Student: What is the target, and where does the binder sit on it?

Tutor: It is a peroxiredoxin from Candidatus Thermoplasmatota, possibly just one domain. The site is mostly helices and loops, mixing hydrophobic and charged side chains. All structures here are computer models, and the outcomes are predicted from them, not measured.

Student: The target sequence is: MPEDPIPEDIRKEYEKTMQRAITKKIGTMTIIVMEDTYDKALMAFNLGVAGVEMGMNVSLFFTSRGVNILKKSYKPRRAHWGEAPIAWKESSIKHRGGIVLAELMYQARDMGAHFYACYTSMLSMGVKESMLLDNIKVIRMAEFLGLMLESEIQLVIS

The starting binder, an antibody Fv, is: VH: QVQLVQSGAEVKKPGASVKVSCKASGYTSDYDVIHWVRQAPGQGLEWMGWIWPAWDFANYAQKVQGRVTMTADTSTSTAYMDLRSLRSDDTAVYYCARIFQRDHSSVWGQGTTVTVSS VL: DIVMTQTPLSLSVTPGQPASISCKSSQSLLLPNGKNLLYWYLQKPGQPPQLLIYEASNRASGVPDRFSGSGSGTDFTLKISRVEAEDVGIYYCMQLRNLKLTFGQGTKVEIK

The two are predicted to dock like this:
């Protein structure tokens, strides 16, 4: 997709926000991810990329079904029977110049986001560490809560 | 240290296909992405695309979309670039590269010369 | 797609004299965290490209301090304070936004 002109008022507000972020040094963003559908994973990694682009320390905690996102075998699912197939969604996103799920996940991690898997969820779902991508720390909710206590932005994607 | 070793030179006729391999040695990660870049004689560098082996995901440059397939075998740490329906203007040196923002690394294979002539 | 434009395309330099190469991108390469995703490479004859400068202004390991990068947003410059015989080759700027690499046309640097 070609770039569209950005309206002047929106560009000005974006630039003002970016300048404040650069000079203020915004701290930590923590995100709990509870679902493994395509739309939820996409939102999690969009927020992750935005956070690291702003210079934040970003930590994502994958719990409940969200743990499936961290598996080597992960295949995102539709949230709802009537949604378009994932392949069609990705083709449409790319046609409009967008960024698909795998690209966002890679970018978030490559730019420094931390990915955590929930220990209790792994036990209840029969997920072993060997099934996960490399360098995933397995922690408990209480440990992640400690990170959240020190974060400026706390989000739950459920 | 990561090193990338590519397959040897190839001579092909128009209409044929070529498959270039790129074997990574040393430490590798599920997050490693391999870029493919080519350079025609006397010309600049042209990005062809990249593959993320762990998710079996590839993204291709517009110019080569439809003629290229990038694959990988994670058990052998080898990435492949398959270019089909070769034309004389596909004559180039083909490089694989690991370029990583997180550690500022830039590791390139030695290059594979592909010559397309009748 | 982001377009990268280098000037000059060819540069003939007397040994010991400075050289300057300009690179312009069609879109800003500046991230909110203050980093510019702009990279400079040198390709010596018969060799693959080697990284000189990462994120617009940082020298890669082993790169002599006569190489410096500057600029931000859309305009970037590579400077060589004193060109030496070993600096001969083709210099490329490259952008890395969204893992879609785009190279400038290259600047051939040779000794007069």
């Amino acid at each position: 997709m070609p770039e569209d002109p950005i309206p002047e008022d929106i560009r000005k507000e974006y630039e003002k926000t970016m300048q404040r972020a650069i000079t203020k040094k915004i701290g930590t963003m923590t995100i709990i991810v509870m679902e493994d559908t395509y739309d939820k994973a996409l939102m999690a990694f969009n927020l992750g990329v935005a956070g690291v682009e702003m210079g934040m320390n970003v930590s994502l905690f994958f719990t409940s079904r969200g743990v499936n996102i961290l598996k080597k075998s992960y295949k995102p699912r539709r949230a709802h029977w009537g949604e378009a197939p994932i392949a069609w969604k990705e083709s449409s996103i790319k046609h409009r110049g967008g960024i698909v799920l795998a690209e966002l996940m890679y970018q978030a991690r490559d730019m420094g986001a931390h990915f955590y898997a929930c220990y209790t969820s792994m036990l209840s779902m029969g997920v072993k560490e060997s099934m996960l991508l490399d360098n995933i720390k397995v922690i408990r909710m209480a440990e992640f809560l400690g990170l959240m206590l020190e974060s400026e932005i706390q989000l739950v994607i459920s | 240290q990561v090193q990338l070793v590519q397959s040897g030179a190839e001579v092909k006729k128009p209409g044929a296909s070529v498959k270039v391999s790129c074997k990574a040695s040393g430490y590798t990660s599920d997050y490693d992405v391999i870029h493919w870049v080519r350079q025609a004689p006397g010309q600049g560098l042209e990005w062809m695309g990249w593959i993320w082996p762990a998710w079996d995901f590839a993204n291709y440059a517009q110019k080569v979309q439809g003629r290229v397939t990038m694959t990988a075998d994670t058990s052998t740490s080898t990435a492949y670039m398959d270019l089909r329906s070769l034309r004389s203007d596909d004559t180039a040196v083909y490089y694989c590269a690991r370029i990583f923002q997180r550690d500022h690394s830039s590791v390139w294979g030695q290059g594979t010369t592909v010559t397309v002539s009748s | 797609d982001i377009v990268m434009t280098q000037t000059p395309l060819s540069l003939s330099v007397t040994p010991g004299q400075p050289a300057s190469i300009s690179c312009k991108s069609s879109q800003s390469l500046l991230l909110p965290n203050g980093k510019n995703l702009l990279y400079w490479y040198l390709q010596k004859p018969g060799q693959p490209p080697q990284l000189l400068i990462y994120e617009a202004s940082n020298r890669a390991s082993g790169v002599p301090d006569r190489f410096s990068g500057s600029g931000s947003g859309t305009d970037f410059t590579l400077k060589i304070s004193r060109v030496e015989a070993e600096d001969v080759g083709i210099y490329y700027c490259m952008q890395l936004r969204n893992l879609k690499l785009t190279f400038g046309q290259g600047t051939k640097v040779e000794i007069k």

How do we name the residues?

Tutor: H: marks the heavy chain and L: the light chain, while target residues have no prefix. Numbering runs sequentially along each chain, without an antibody numbering scheme. Each round is compared with the incumbent, the best design so far.

Student: Round one puts tryptophan in place of H:Tyr31, in CDR-H1. What happens?

Tutor: The calculation strongly favors it, and it becomes the incumbent. The starting design has no reliable placement, so the tyrosine's contacts are unknown. The tryptophan lies against Met105, Tyr106, Arg109, Phe115, Leu133 and Asp134, and hydrogen-bonds to the Asp134 backbone. Its broad ring and NH donor probably suit this partly hydrophobic patch.

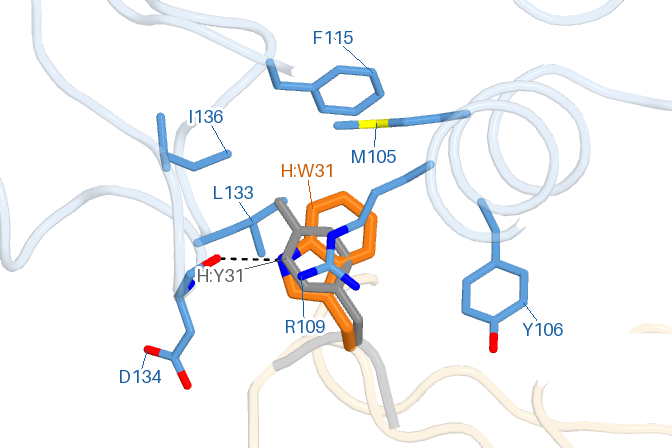
Tryptophan (orange) in place of H:Tyr31 (gray), with target residues in blue, including Met105, Arg109, Phe115 and Asp134. Each close-up shows one of several predicted models, with close polar atoms joined by dashes; the discussion ignores those that don't recur across predictions.

Student: What about lysine in place of H:Ser29, in the same loop?

Tutor: That is disfavored. Serine rests against Asp134, whereas lysine only grazes Asp134 and Asn135. No salt bridge appears despite the nearby acid, so the small residue seems to fit better.

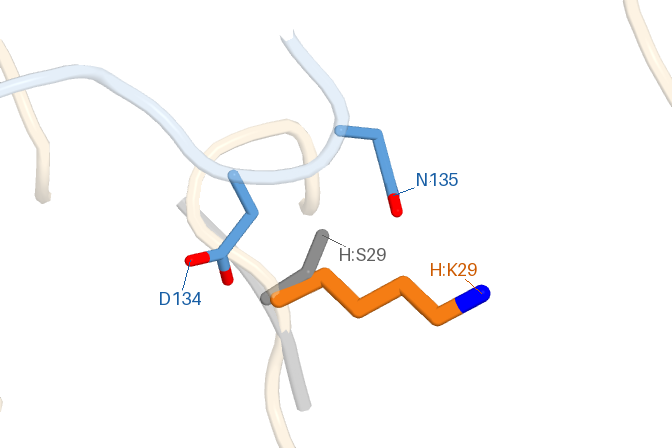
Lysine in place of H:Ser29, with Asp134 and Asn135.

Student: And phenylalanine in place of its neighbor, H:Asp30?

Tutor: It is strongly disfavored by the calculation. The aspartate forms a salt bridge with Lys72, contacts Leu133, and hydrogen-bonds with Asp134 despite their like charges. Phenylalanine still touches Asp134 and bonds to it through its own backbone, but loses the side chain's polar interactions. H:Trp31 also loses Tyr106. A new hydrogen bond from H:Gln101 to Asp110 apparently cannot compensate.

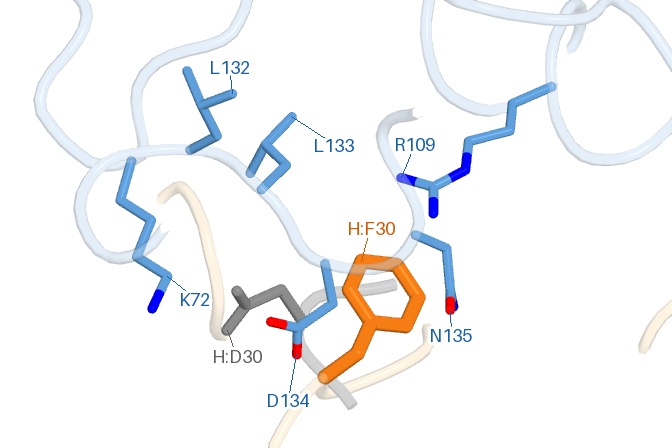
Phenylalanine in place of H:Asp30, with Lys72, Leu133 and Asp134.

Student: Round four combines lysine in place of H:Asp30 with glutamate in place of H:Trp31. How does that fare?

Tutor: The calculation strongly disfavors the pair. Lysine brings a positive charge near Lys72, replacing the salt bridge with likely repulsion. Glutamate gains a salt bridge to Arg109, but sits near the negative Asp134 and gives up Met105, Tyr106 and Phe115. Either mutation could be costly, and this round cannot separate them.

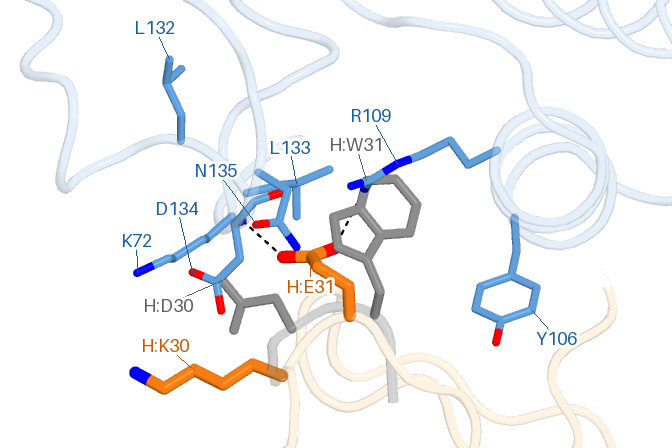
Lysine in place of H:Asp30 and glutamate in place of H:Trp31, with Lys72, Arg109 and Asp134.

Student: What does valine in place of H:Trp31 do alone?

Tutor: It too is heavily disfavored. Of the tryptophan's partners, valine reaches only Arg109, and the hydrogen bond to the Asp134 backbone disappears. H:Ser29 and H:Gln101 pick up hydrogen bonds, but a small hydrophobic side chain seems unable to cover this patch.

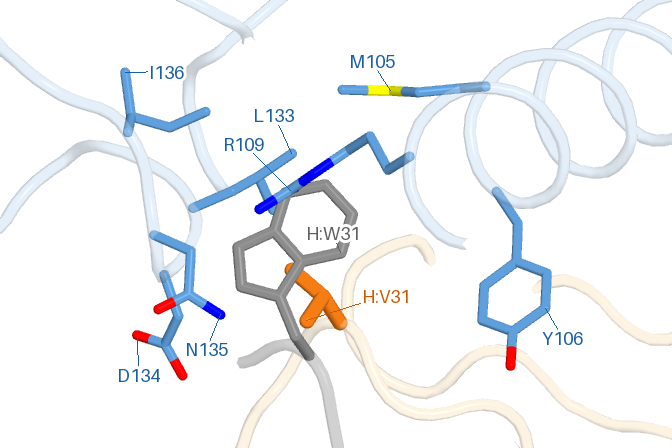
Valine in place of H:Trp31, with Met105, Tyr106, Arg109 and Asp134.

Student: Next comes tyrosine in place of H:Phe57, in CDR-H2, with histidine in place of L:Leu31, in CDR-L1. What is the result?

Tutor: The combination is disfavored. Tyrosine keeps the phenylalanine's packing against Val100, Ala102 and Glu103, and turns the Lys94 contact into a hydrogen bond. Histidine meets Met111, whereas leucine lies against Glu53. Meanwhile, the backbones of H:Gln101 and H:Arg102 lose their hydrogen bonds to Asp110. That may be the cost, though it cannot be assigned to either mutation.

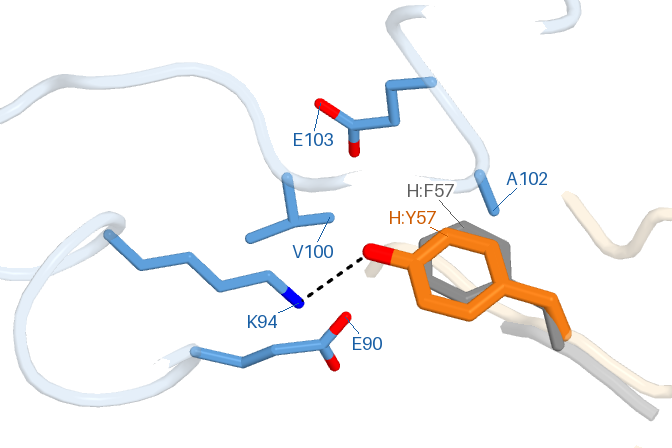
Tyrosine in place of H:Phe57, with Lys94, Val100, Ala102 and Glu103.

Student: How about serine in place of H:Phe57, with valine in place of L:Leu30 in CDR-L1?

Tutor: The calculation is roughly indifferent, so the incumbent stays. Serine gives up the ring's packing and merely brushes Ala102, while neither residue at L:30 has a lasting target contact. The contacts do not explain why losing that packing matters so little.

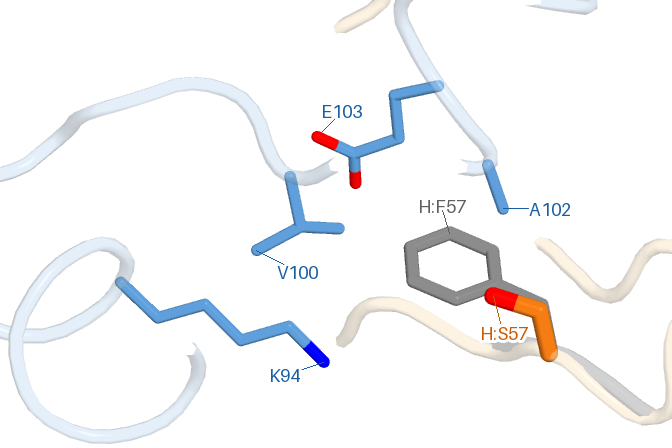
Serine in place of H:Phe57, with Lys94, Val100, Ala102 and Glu103.

Student: Round eight puts glutamate in place of H:Asp30. How does it compare?

Tutor: It is disfavored. The Lys72 salt bridge and the hydrogen bonds with Asp134 survive, while packing moves from Leu133 to Lys72. Since the charge is unchanged, the extra methylene probably makes the fit less comfortable.

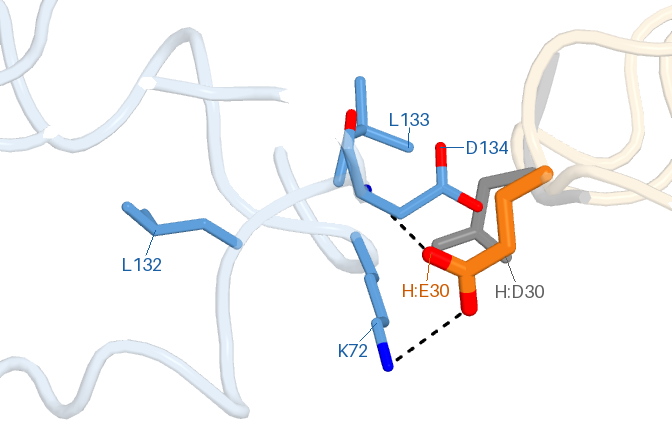
Glutamate in place of H:Asp30, with Lys72, Leu133 and Asp134.

Student: And serine in place of L:Asn33, in CDR-L1?

Tutor: This is favored by the calculation and joins H:Trp31 in the incumbent. Both residues make a backbone-to-backbone hydrogen bond with Glu53. The asparagine side chain bonds to the Val52 backbone, while serine bonds to that of Glu53. The shorter side chain may let the loop settle more easily.

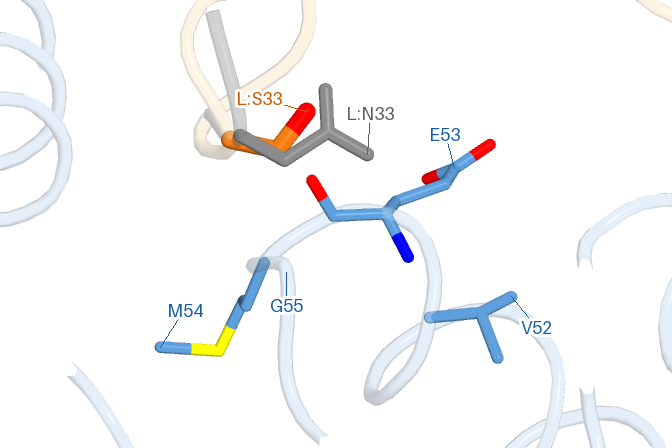
Serine in place of L:Asn33, with Val52, Glu53 and Met54.

Student: Round ten pairs arginine in place of H:Phe100, in CDR-H3, with glycine in place of L:Asn98, in CDR-L3. What follows?

Tutor: The calculation favors the pair, and both are carried forward. Phenylalanine contacts Tyr106 and asparagine contacts Ile99, yet arginine only skims Tyr106 and Asp110, and glycine hardly reaches Glu103 and Gln107. Elsewhere, H:Phe57 gains Gly98 and Ile99, and H:Asn59 gains Ile99, while H:Ser29, H:Trp31 and H:Trp55 lose some packing. The benefit may come from CDR-H2 resettling, but neither mutation can be credited alone.

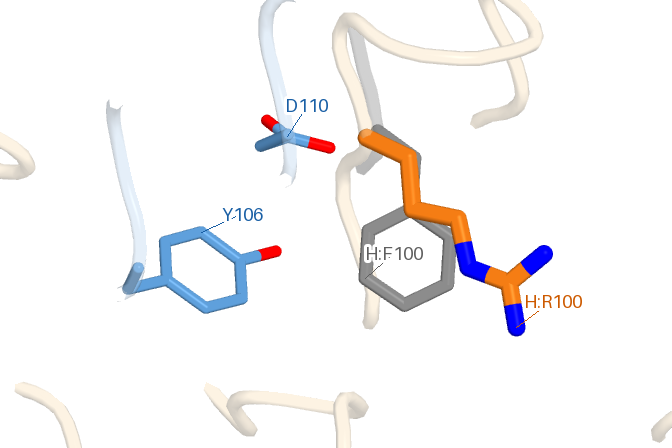
Arginine in place of H:Phe100, with Tyr106 and Asp110.

Student: What does glutamate in place of H:Asp30 do on this incumbent?

Tutor: Here it is strongly disfavored. The binder shifts, and glutamate has only a glancing contact with Glu3, losing the aspartate's links to Lys72, Leu133 and Asp134. The H:Arg102 and L:Ser33 side chains also lose hydrogen bonds to the target backbone. The cost of a mutation evidently can depend on the rest of the design.

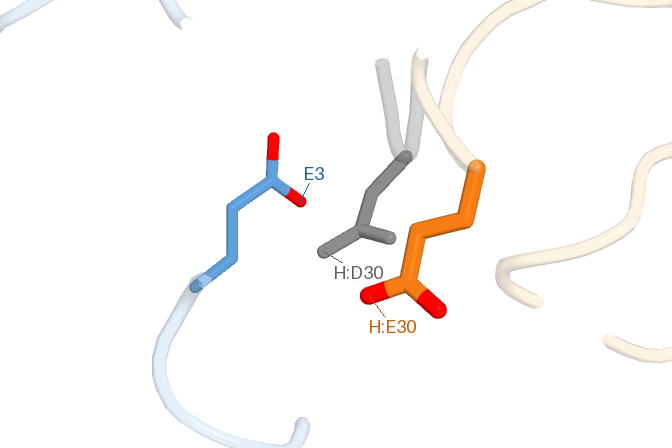
Glutamate in place of H:Asp30, with Glu3, and the old binder laid onto the new pose.

Student: What about histidine in place of H:Arg102, in CDR-H3?

Tutor: The calculation disfavors it. Arginine lies against Asp110 and hydrogen-bonds to the Arg109 backbone, despite that residue's positive charge. Histidine keeps the main-chain bonds to Asp110 and adds a side-chain bond there, but loses the Arg109 link. CDR-H2 also lets go of Gly98 and Ile99 as H:Phe57 returns to Val100 and Glu103.

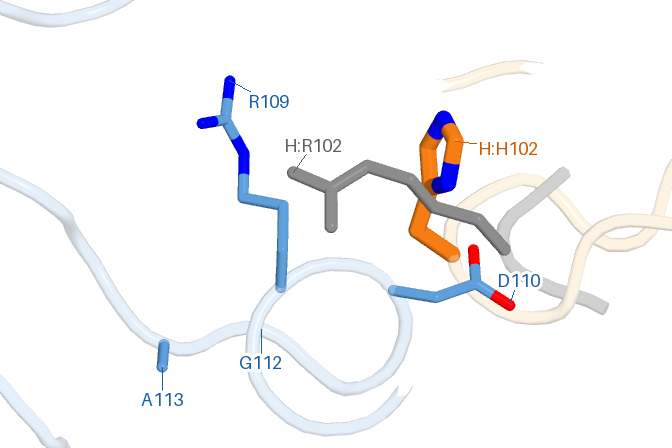
Histidine in place of H:Arg102, with Arg109 and Asp110.

Student: And glutamine in place of H:Arg102?

Tutor: That is likewise disfavored. Glutamine preserves the Asp110 contacts but misses the Arg109 backbone, and CDR-H2 rearranges similarly. Both replacements suggest that arginine's long reach to that backbone is useful, although the changes in CDR-H2 may contribute.

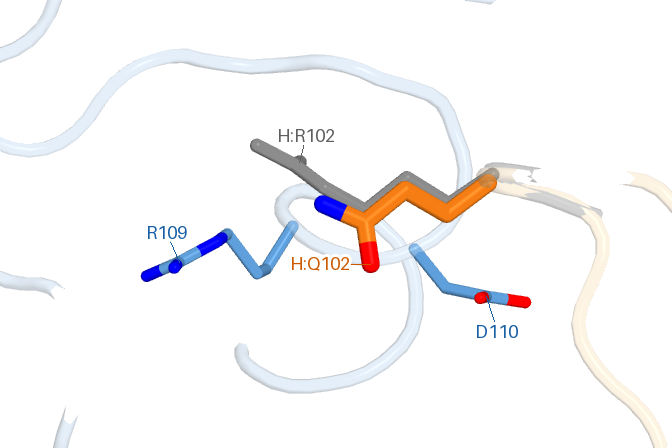
Glutamine in place of H:Arg102, with Arg109 and Asp110, and the old binder laid onto the new pose.

Student: How does histidine in place of L:Leu31 fare by itself?

Tutor: It is disfavored by a wide margin. Leucine rests against Glu53, but the variant cannot be placed reliably, so there are no new contacts to interpret. A polar ring may fit poorly here. That agrees with round six, although the incumbent differs.

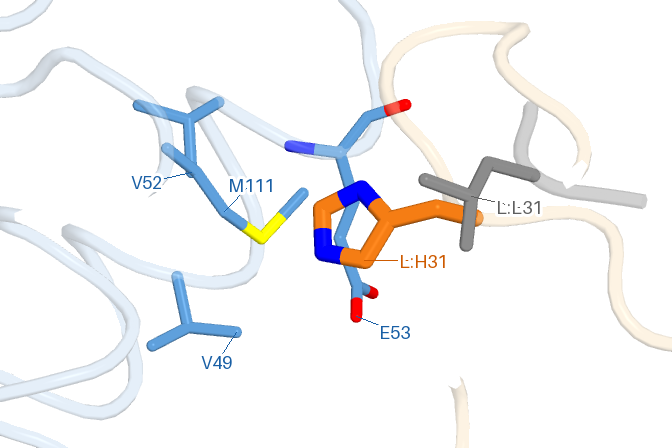
Histidine in place of L:Leu31, laid onto the earlier design's pose, with Val49, Val52, Glu53 and Met111.

Student: And glutamine in place of L:Ser33?

Tutor: The calculation disfavors it. Glutamine touches Glu53 and Gly55 as well as serine's partner Met54, but its side chain bonds to the Val52 backbone instead of Glu53, as asparagine does. CDR-H2 again loses Gly98 and Ile99. Both amides trail serine, suggesting that small size and hydrogen-bond geometry matter more than extra contact.

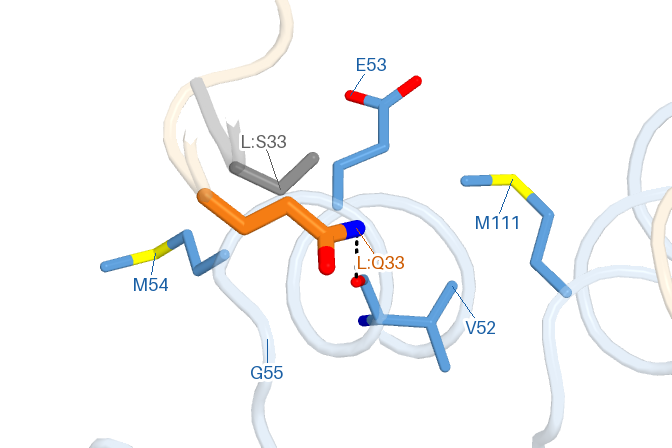
Glutamine in place of L:Ser33, with Val52, Glu53, Met54 and Gly55.

Student: Which design is best overall?

Tutor: The incumbent from round ten, which the calculation strongly favors over the start and places confidently on the target. It carries H:Trp31, H:Arg100, L:Ser33 and L:Gly98.

Its sequence is: VH: QVQLVQSGAEVKKPGASVKVSCKASGYTSDWDVIHWVRQAPGQGLEWMGWIWPAWDFANYAQKVQGRVTMTADTSTSTAYMDLRSLRSDDTAVYYCARIRQRDHSSVWGQGTTVTVSS VL: DIVMTQTPLSLSVTPGQPASISCKSSQSLLLPSGKNLLYWYLQKPGQPPQLLIYEASNRASGVPDRFSGSGSGTDFTLKISRVEAEDVGIYYCMQLRGLKLTFGQGTKVEIK

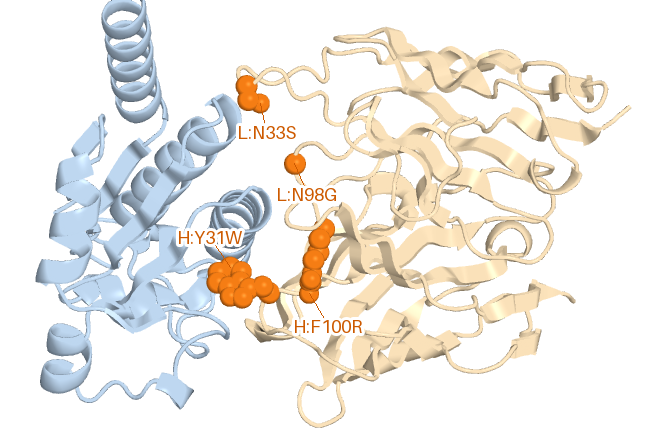
The final complex, with the target pale blue, the binder pale orange, and side chains that differ from the start as orange spheres.

Student: So what does this target want from a binder?

Tutor: Most clearly, the predictions favor tryptophan at H:31, covering Met105, Arg109, Phe115 and Leu133, beside a short acid at H:30 that pairs with Lys72. Both bond to the Asp134 backbone. They also favor arginine at H:102, engaging Asp110 and the Arg109 backbone, and leucine at L:31 with a small hydroxyl at L:33 against Glu53.

The CDR-H2 tryptophans H:Trp50, H:Trp52 and H:Trp55 supply further modelled packing, though no round tests them. H:Arg100 and L:Gly98 are supported only as a pair, and H:Phe57 looks replaceable in an earlier incumbent.

The predictions argue against lengthening H:Asp30, removing or reversing its charge, shrinking H:Trp31, or shortening H:Arg102. They also disfavor lysine at H:29, histidine at L:31 and amides at L:33. Across this site, they tend to favor side chains of just the length needed to hydrogen-bond with the target's backbone.